# An antibody Fv against formate dehydrogenase

A phenylalanine at the end of a helix offers a binder both an aromatic ring to lean on and a backbone to hydrogen-bond with. It belongs to our target, a formate dehydrogenase sequence from Gammaproteobacteria, possibly a single domain. Every structure and outcome here is computed, and none rests on a binding measurement.

Target sequence: MTKESTAHLVKMINQIAANCPCQDDPAAVTQATTNHIHKFWAHSMKEDIVAYLESGGEGLSPAAVEAIRALESSLKHIL

Starting Fv: VH: QVQLVQSGGGLVQPGGSLRVSCAASGFTFSRAIMDWVRQAPGKGFEWVGRSRIVGGVETTEYAASVRGRFTISRHTSEDLLYLELNTVKTEDTAVYFCARFPYEYDSDDNVVKTDNIWGQGTMVTVSS VL: DIQMTQSPSSVSASVGDRVIITCRASQGINIFLAWYQQKPGRAPRLLIYDASKLQSGVPSRFSGRGSGTEFTLTINSLQPEDFATYYCQQDYIIPFTFGGGTKVEIK

Co-folded model of the target and the binder:
Amino acid sequence: MTKESTAHLVKMINQIAANCPCQDDPAAVTQATTNHIHKFWAHSMKEDIVAYLESGGEGLSPAAVEAIRALESSLKHIL
Amino acid sequence: QVQLVQSGGGLVQPGGSLRVSCAASGFTFSRAIMDWVRQAPGKGFEWVGRSRIVGGVETTEYAASVRGRFTISRHTSEDLLYLELNTVKTEDTAVYFCARFPYEYDSDDNVVKTDNIWGQGTMVTVSS
Amino acid sequence: DIQMTQSPSSVSASVGDRVIITCRASQGINIFLAWYQQKPGRAPRLLIYDASKLQSGVPSRFSGRGSGTEFTLTINSLQPEDFATYYCQQDYIIPFTFGGGTKVEIK
Repeated sequence: MTKESTAHLVKMINQIAANCPCQDDPAAVTQATTNHIHKFWAHSMKEDIVAYLESGGEGLSPAAVEAIRALESSLKHIL
Repeated sequence: QVQLVQSGGGLVQPGGSLRVSCAASGFTFSRAIMDWVRQAPGKGFEWVGRSRIVGGVETTEYAASVRGRFTISRHTSEDLLYLELNTVKTEDTAVYFCARFPYEYDSDDNVVKTDNIWGQGTMVTVSS
Repeated sequence: DIQMTQSPSSVSASVGDRVIITCRASQGINIFLAWYQQKPGRAPRLLIYDASKLQSGVPSRFSGRGSGTEFTLTINSLQPEDFATYYCQQDYIIPFTFGGGTKVEIK
């Protein structure tokens, strides 16, 4: 819906991934980022960031993209 | 003094409505992740729902058992958290607690640790 | 929903005893498990967050461990004020489900 709202989510997930102390291990970064989102993000925020990636995902870091894909897989499994 | 003080509650008939209130003091309410949790008499706990404010936008979530019937809202200028119970059932009878989750959002919307705080509880009885 | 199975449902113990309470999750929850203490007529009190981290102001005789699906709360040298009901809660994936509780009673 709002570009400001989605831009905020993009900034947040890029920060979460970038702040992981495990930068040498891309799989660990993905897991830590996904765990954070599971624990702290509202369902609507998860849906919005997944939709944003599906529509192109401009501005998402590579680590953020991997975390969103892991999140999307997890949401489908719960479905 | 960091505290949560609850009010409201009482007796309501099935199908009725009431509001439970939770007054926050001693902390920045808008940063807090707030939960409602209930405990039926003599039973364990059930998480009811959550409110948080991220990027200035309040987002709420609910357990399936109450989704569509209960509403969590905030009166941000008065530091009040509300739980509105609508279309209540006898199984909604419980002590309702508001709680501050032990993490909060800072001014950059990063998650940082804080202390867990609970209100004193408010009894809601659904009985014909 | 992630089901949390807590055992035992009750334990009779004496002051000074070591008490161990187990919580099992129906699926992996990483370390995102909290332990609460509740006394009758009172709100719960957070003891442990993130499986093993002690909440500020909680005595060091309380400790937690575990990850994935198996978690324990240990009370080393039970004190009179520790007679209460203890609950685990997963706070990983909504709904944030609780265990059924463990009542610790004086022997």

Numbering is sequential along each chain. Binder residues carry the prefix VH or VL, and unprefixed residues are the target's. Initially, VH surrounds that phenylalanine, F40, and reaches H8 and M12, while VL meets N35, H38 and K39. The starting Fv is the first running best.

## The heavy-chain loops around F40 and H8

Design 1, VH Y105->W + VH V111->W, is predicted to bind far more weakly. In CDR-H3, VH Y105 hydrogen-bonds to the F40 backbone and VH V111 fits against H36 and F40. The variant cannot be placed reliably, perhaps because two indoles overcrowd this surface.

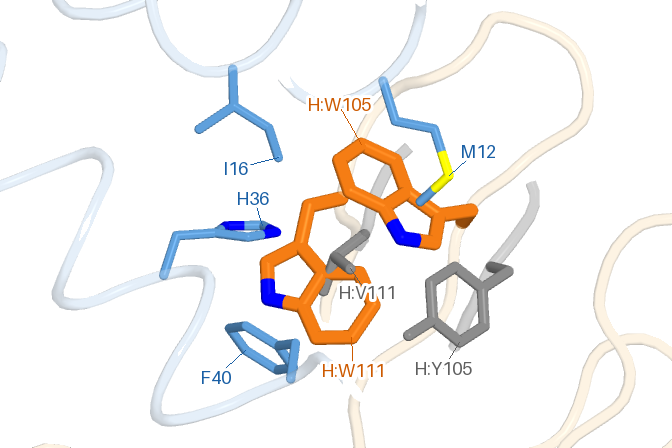
VH V111->W + VH Y105->W, overlaid on the earlier pose near M12, I16, H36 and F40, with old side chains gray, new ones orange and target residues blue. Each close-up shows one of several predicted models, with close polar atoms joined by dashes; the text goes by what most predictions agree on, which may be fewer bonds.

Design 2, VH F101->L + VH D109->F, gives a predicted loss. The new ring at VH 109 still lies against H8 and M12 but cannot make the aspartate's hydrogen bond to H8, a possible cost. VH L101 gives up faint contact with K39 and F40, and a new hydrogen bond from VH Y103 to K39 does not rescue the design.

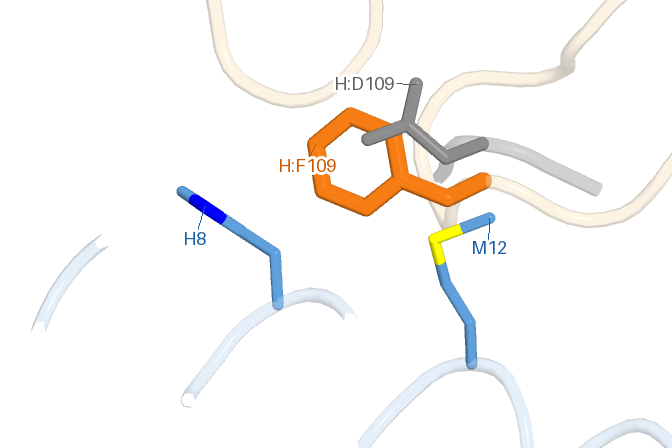
VH D109->F beside H8 and M12.

Design 3, VH R52->I + VH D109->G, is far inferior by the score. In CDR-H2, VH R52 hydrogen-bonds to the F40 backbone and rests against A42. Isoleucine has no polar tip for that bond, and glycine removes the side chain facing H8 and M12. No dependable pose emerges, and either edit could be responsible.

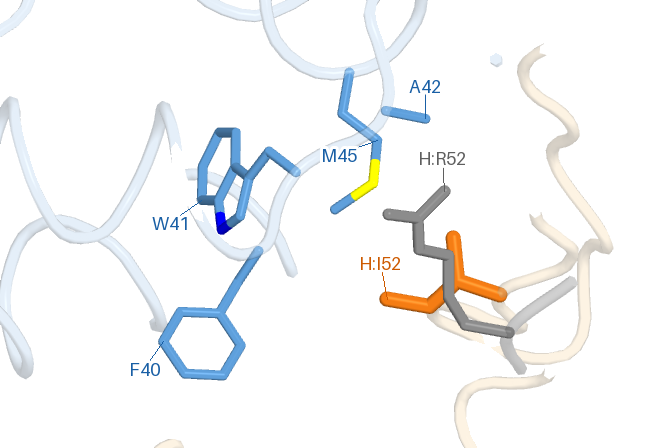
VH R52->I near F40, W41, A42 and M45.

## CDR-L3 and CDR-H3 along the N35 to F40 helix

Design 4, VH F101->W + VL Y92->S, brings a large predicted loss. The tryptophan makes fuller contact with K39 and F40. However, VL Y92 covers N35 and H38 and hydrogen-bonds to N35 and the K39 backbone, whereas serine merely grazes H38 and K39. Losing that ring plausibly outweighs the added VH contact.

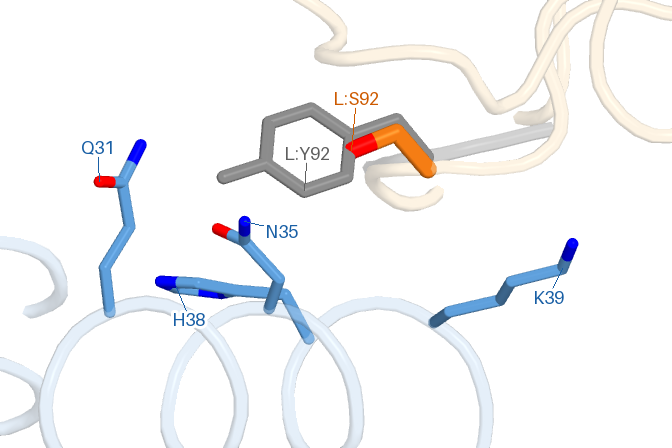
VL Y92->S near Q31, N35, H38 and K39.

Design 5, VH Y103->F + VL D91->I, is expected to bind much more weakly. VH F103 keeps contact with F40 and adds K39. Isoleucine cannot form the salt bridge that VL D91 makes with K39, and the neighbouring backbone bond from VL Y92 also disappears. The lysine probably prefers a polar partner, though the lost tyrosine hydroxyl could matter too.

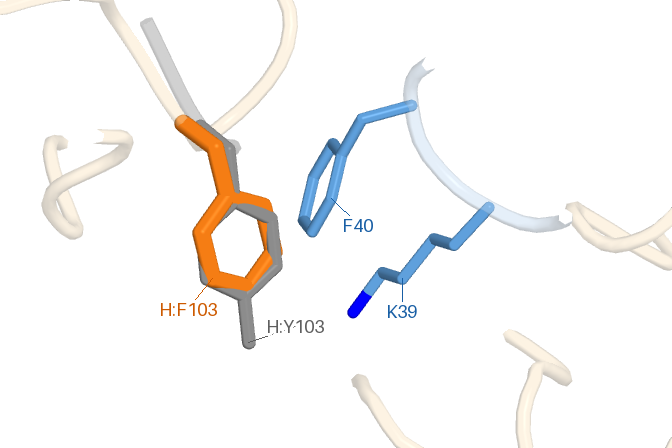
VH Y103->F beside K39 and F40.

Design 6, VH F101->T + VL I93->P, is predicted to bind more tightly and becomes the running best. The edited residues do little directly: threonine has no lasting target contact, and proline trades contact with H38 for a brush against N35.

The pose shifts, however. VH I33 and VH R52 now lie against F40, and the arginine hydrogen-bonds to the W41 backbone. VH R52 and VH E61 leave A42, and VH V54 leaves M12. The gain may come from this reseating around F40.

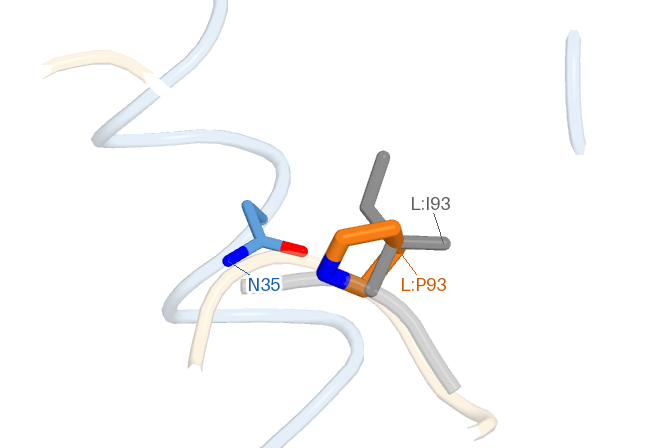
VL I93->P near N35, with the old binder overlaid on the new pose.

Design 7, VL N30->V + VL Y92->H + VL P93->Y, is level by the score and is not kept. Histidine lies against N35 and H38, where tyrosine met Q31 and N35, and VL Y93 reaches H38. In CDR-L1, valine is as marginal as the asparagine it replaces. A different ring seems tolerable at VL 92, although opposing effects may cancel.

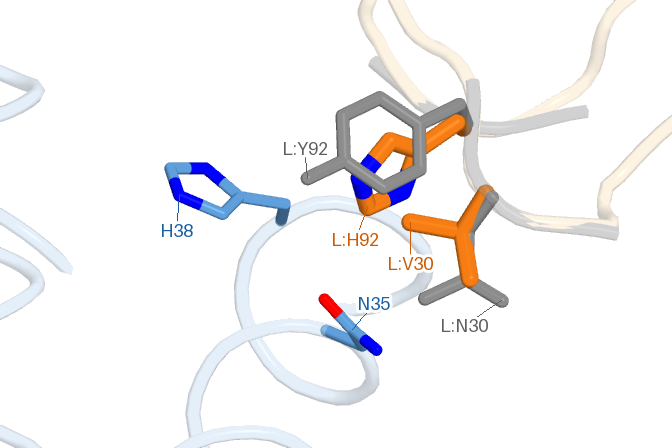
VL Y92->H + VL N30->V near N35 and H38, with the old binder overlaid on the new pose.

Design 8, VH V111->T + VL F96->L, shows a predicted loss. Threonine, shaped like valine but more polar, keeps F40 and loses H36. Leucine does not maintain the contact of VL F96 with K39. Both edits reduce nonpolar cover over the helix, a likely explanation.

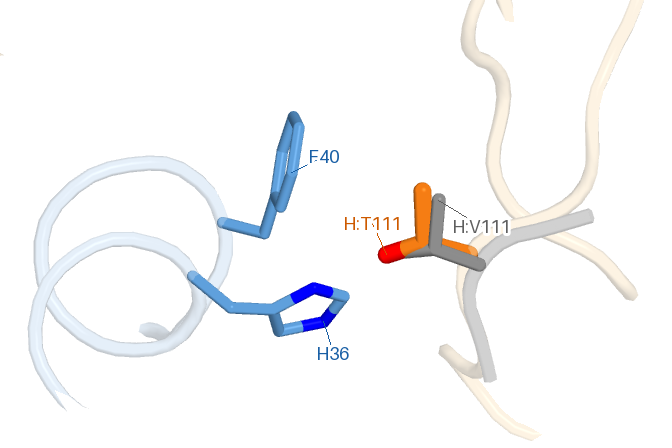
VH V111->T beside H36 and F40.

## VL 92 and the VH residues facing F40

Design 9, VH R50->H + VH Y103->F + VL Y92->R, is predicted to bind much more weakly. Before editing, VH R50 only skims F40, VH Y103 rests against it, and VL Y92 lies along Q31 and N35. Afterwards the pose is too uncertain to assign contacts or single out an edit.

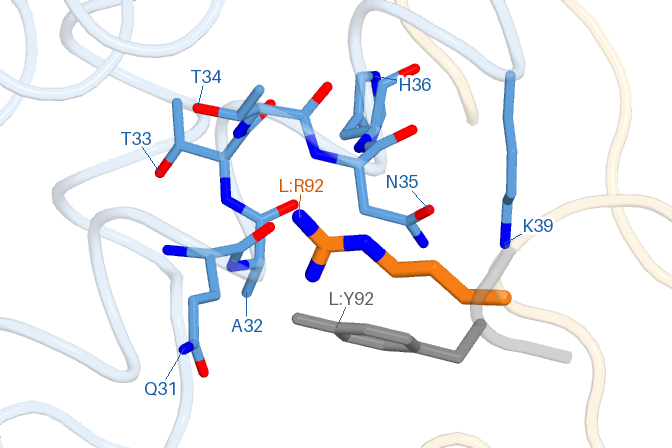
VL Y92->R, overlaid on the earlier pose along the helix from Q31 to K39.

Design 10, VH I33->M + VL Y92->R, produces a large predicted loss, again without a credible pose. Methionine replaces a compact CDR-H1 contact with F40 by a flexible chain. Suspicion falls on the arginine shared with design 9, since it replaces a ring with positive charge near K39, but it is never tested alone.

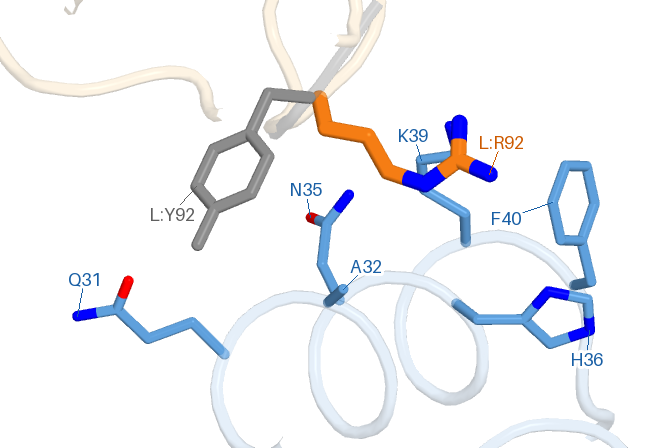
VL Y92->R, overlaid on the earlier pose near Q31, N35, K39 and F40.

Design 11, VH R50->S + VL F32->Y + VL Y92->F, is superior by the score and takes over as the running best. VL F32 has no stable contact in design 6, but tyrosine there leans on N35 and hydrogen-bonds to it. VL F92 spreads across N35, H38 and K39.

VH S50 stays clear of the target, VH R52 loses its hold on F40, and VL F96 leaves K39. Better engagement of N35 may outweigh these losses, though the edits cannot be separated.

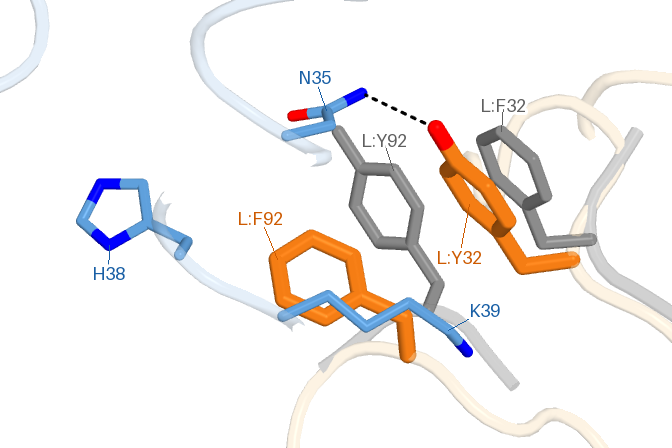
VL Y92->F + VL F32->Y near N35, H38 and K39, with the old binder overlaid on the new pose.

## CDR-H2 and CDR-L1 on the flanks

Design 12, VH R52->Y + VH D108->Q + VL N30->L, yields a predicted gain and is carried forward as the running best. Tyrosine keeps the hydrogen bond that arginine now makes to the K39 backbone and adds a ring against F40. Leucine settles against A28 and A32, small nonpolar partners, where asparagine only skimmed Q31 and N35. VH Q108 retains a backbone hydrogen bond to H8 but has less contact otherwise.

The pose moves again. VH V54 reaches W41, VL Y32 moves from N35 to A32, and VL F92 exchanges H38 for Q31. The VL D91 salt bridge with K39 is lost, so the new nonpolar contacts apparently more than compensate.

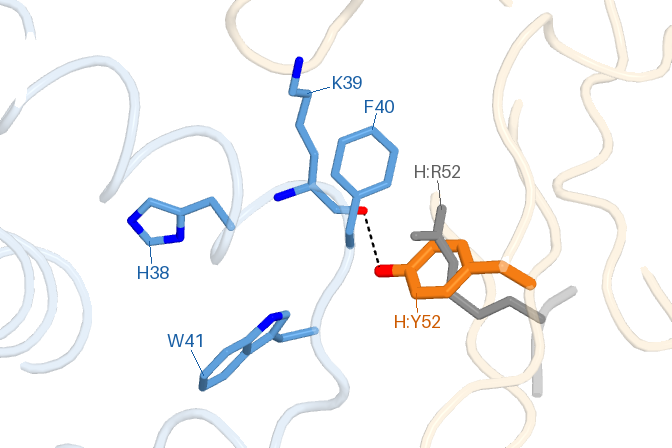
VH R52->Y beside H38, K39, F40 and W41.

Design 13, VH Y52->F + VH V54->A + VL Y32->L, is predicted to bind more weakly. Phenylalanine keeps the F40 contact but lacks the hydroxyl for the K39 backbone. Alanine scarcely reaches the surface that valine covers at W41, A42 and M45, and leucine loses A32. Each loss may contribute.

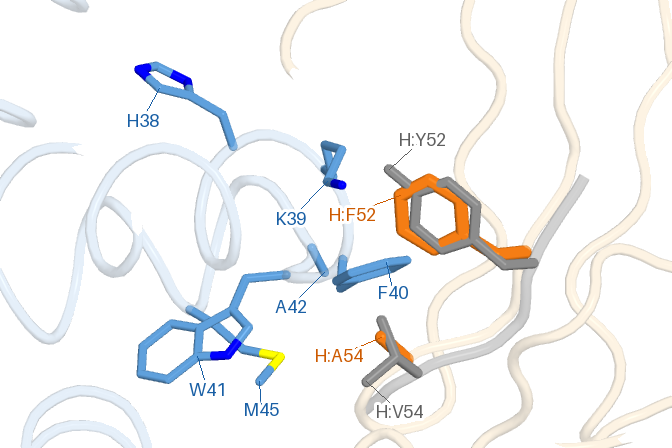
VH Y52->F + VH V54->A near K39, F40, W41, A42 and M45.

Design 14, VH Q108->N + VH D109->G + VL L30->S, is greatly inferior by the score, and its placement is unreliable. Serine is too small and polar to replace leucine against A28 and A32. VH Q108 bonds to H8 through the backbone and VH D109 hardly meets M12, so any harm from those edits may lie in loop shape, which glycine can loosen.

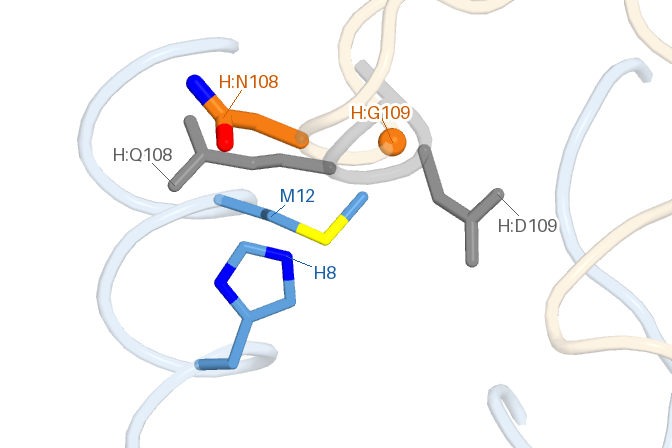
VH Q108->N + VH D109->G, overlaid on the earlier pose near H8 and M12.

Design 15, VH Y52->R + VL L30->N + VL F92->Y, restores starting residues and is expected to bind far more weakly. Arginine hydrogen-bonds to the F40 backbone but loses the ring contact, and asparagine abandons A28 and A32. VL Y92 hydrogen-bonds to N35 and meets H38, yet the shifted pose separates VH V54 from W41 and VL Y32 from A32. This supports a role for nonpolar contact on the flanks.

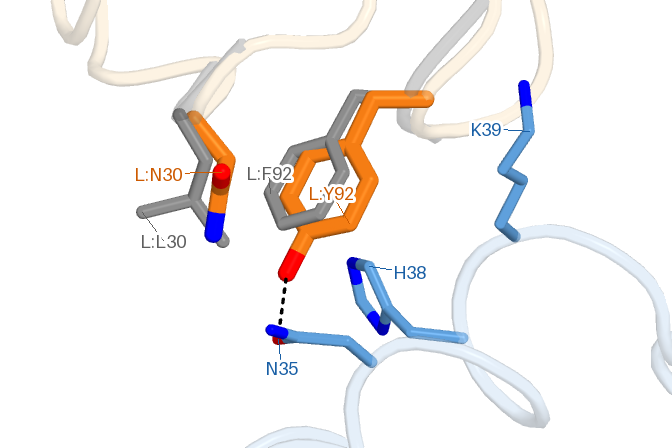
VL F92->Y + VL L30->N near N35, H38 and K39, with the old binder overlaid on the new pose.

## What this target wants

Design 12, which accumulates the edits of designs 6 and 11 along with its own, is the best overall. It is predicted to bind far more tightly than the starting Fv, with a confidently modelled interface.

Final Fv: VH: QVQLVQSGGGLVQPGGSLRVSCAASGFTFSRAIMDWVRQAPGKGFEWVGSSYIVGGVETTEYAASVRGRFTISRHTSEDLLYLELNTVKTEDTAVYFCARTPYEYDSQDNVVKTDNIWGQGTMVTVSS VL: DIQMTQSPSSVSASVGDRVIITCRASQGILIYLAWYQQKPGRAPRLLIYDASKLQSGVPSRFSGRGSGTEFTLTINSLQPEDFATYYCQQDFPIPFTFGGGTKVEIK

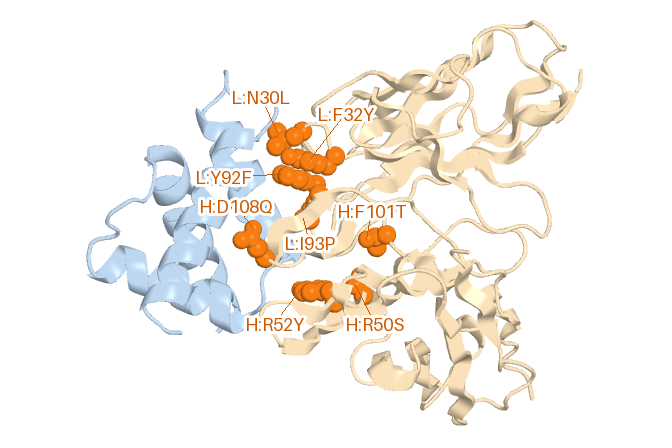
The final complex, with the target pale blue, the binder pale orange and side chains that differ from the start as orange spheres.

The predictions favor enclosing F40 with compact nonpolar side chains at VH 33 and VH 111 and tyrosines at VH 52, VH 103 and VH 105. Tyrosine suits VH 52 and VH 105 because it combines ring contact with a hydrogen bond to the target backbone. Valine at VH 54 extends the cover to W41, A42 and M45.

In VL, they favor a ring at position 92 against Q31 and N35, leucine at 30 and tyrosine at 32 over the alanine patch, and isoleucine at 31 against P21. K39 is best served by phenylalanine at VL 96 and aspartate at VL 91, whose final link is a backbone hydrogen bond.

They disfavor paired tryptophans at VH 105 and VH 111, serine or arginine at VL 92, isoleucine at VL 91, glycine at VH 109, and trimming the nonpolar flanks. Because edits always come in groups, each of these preferences remains an inference.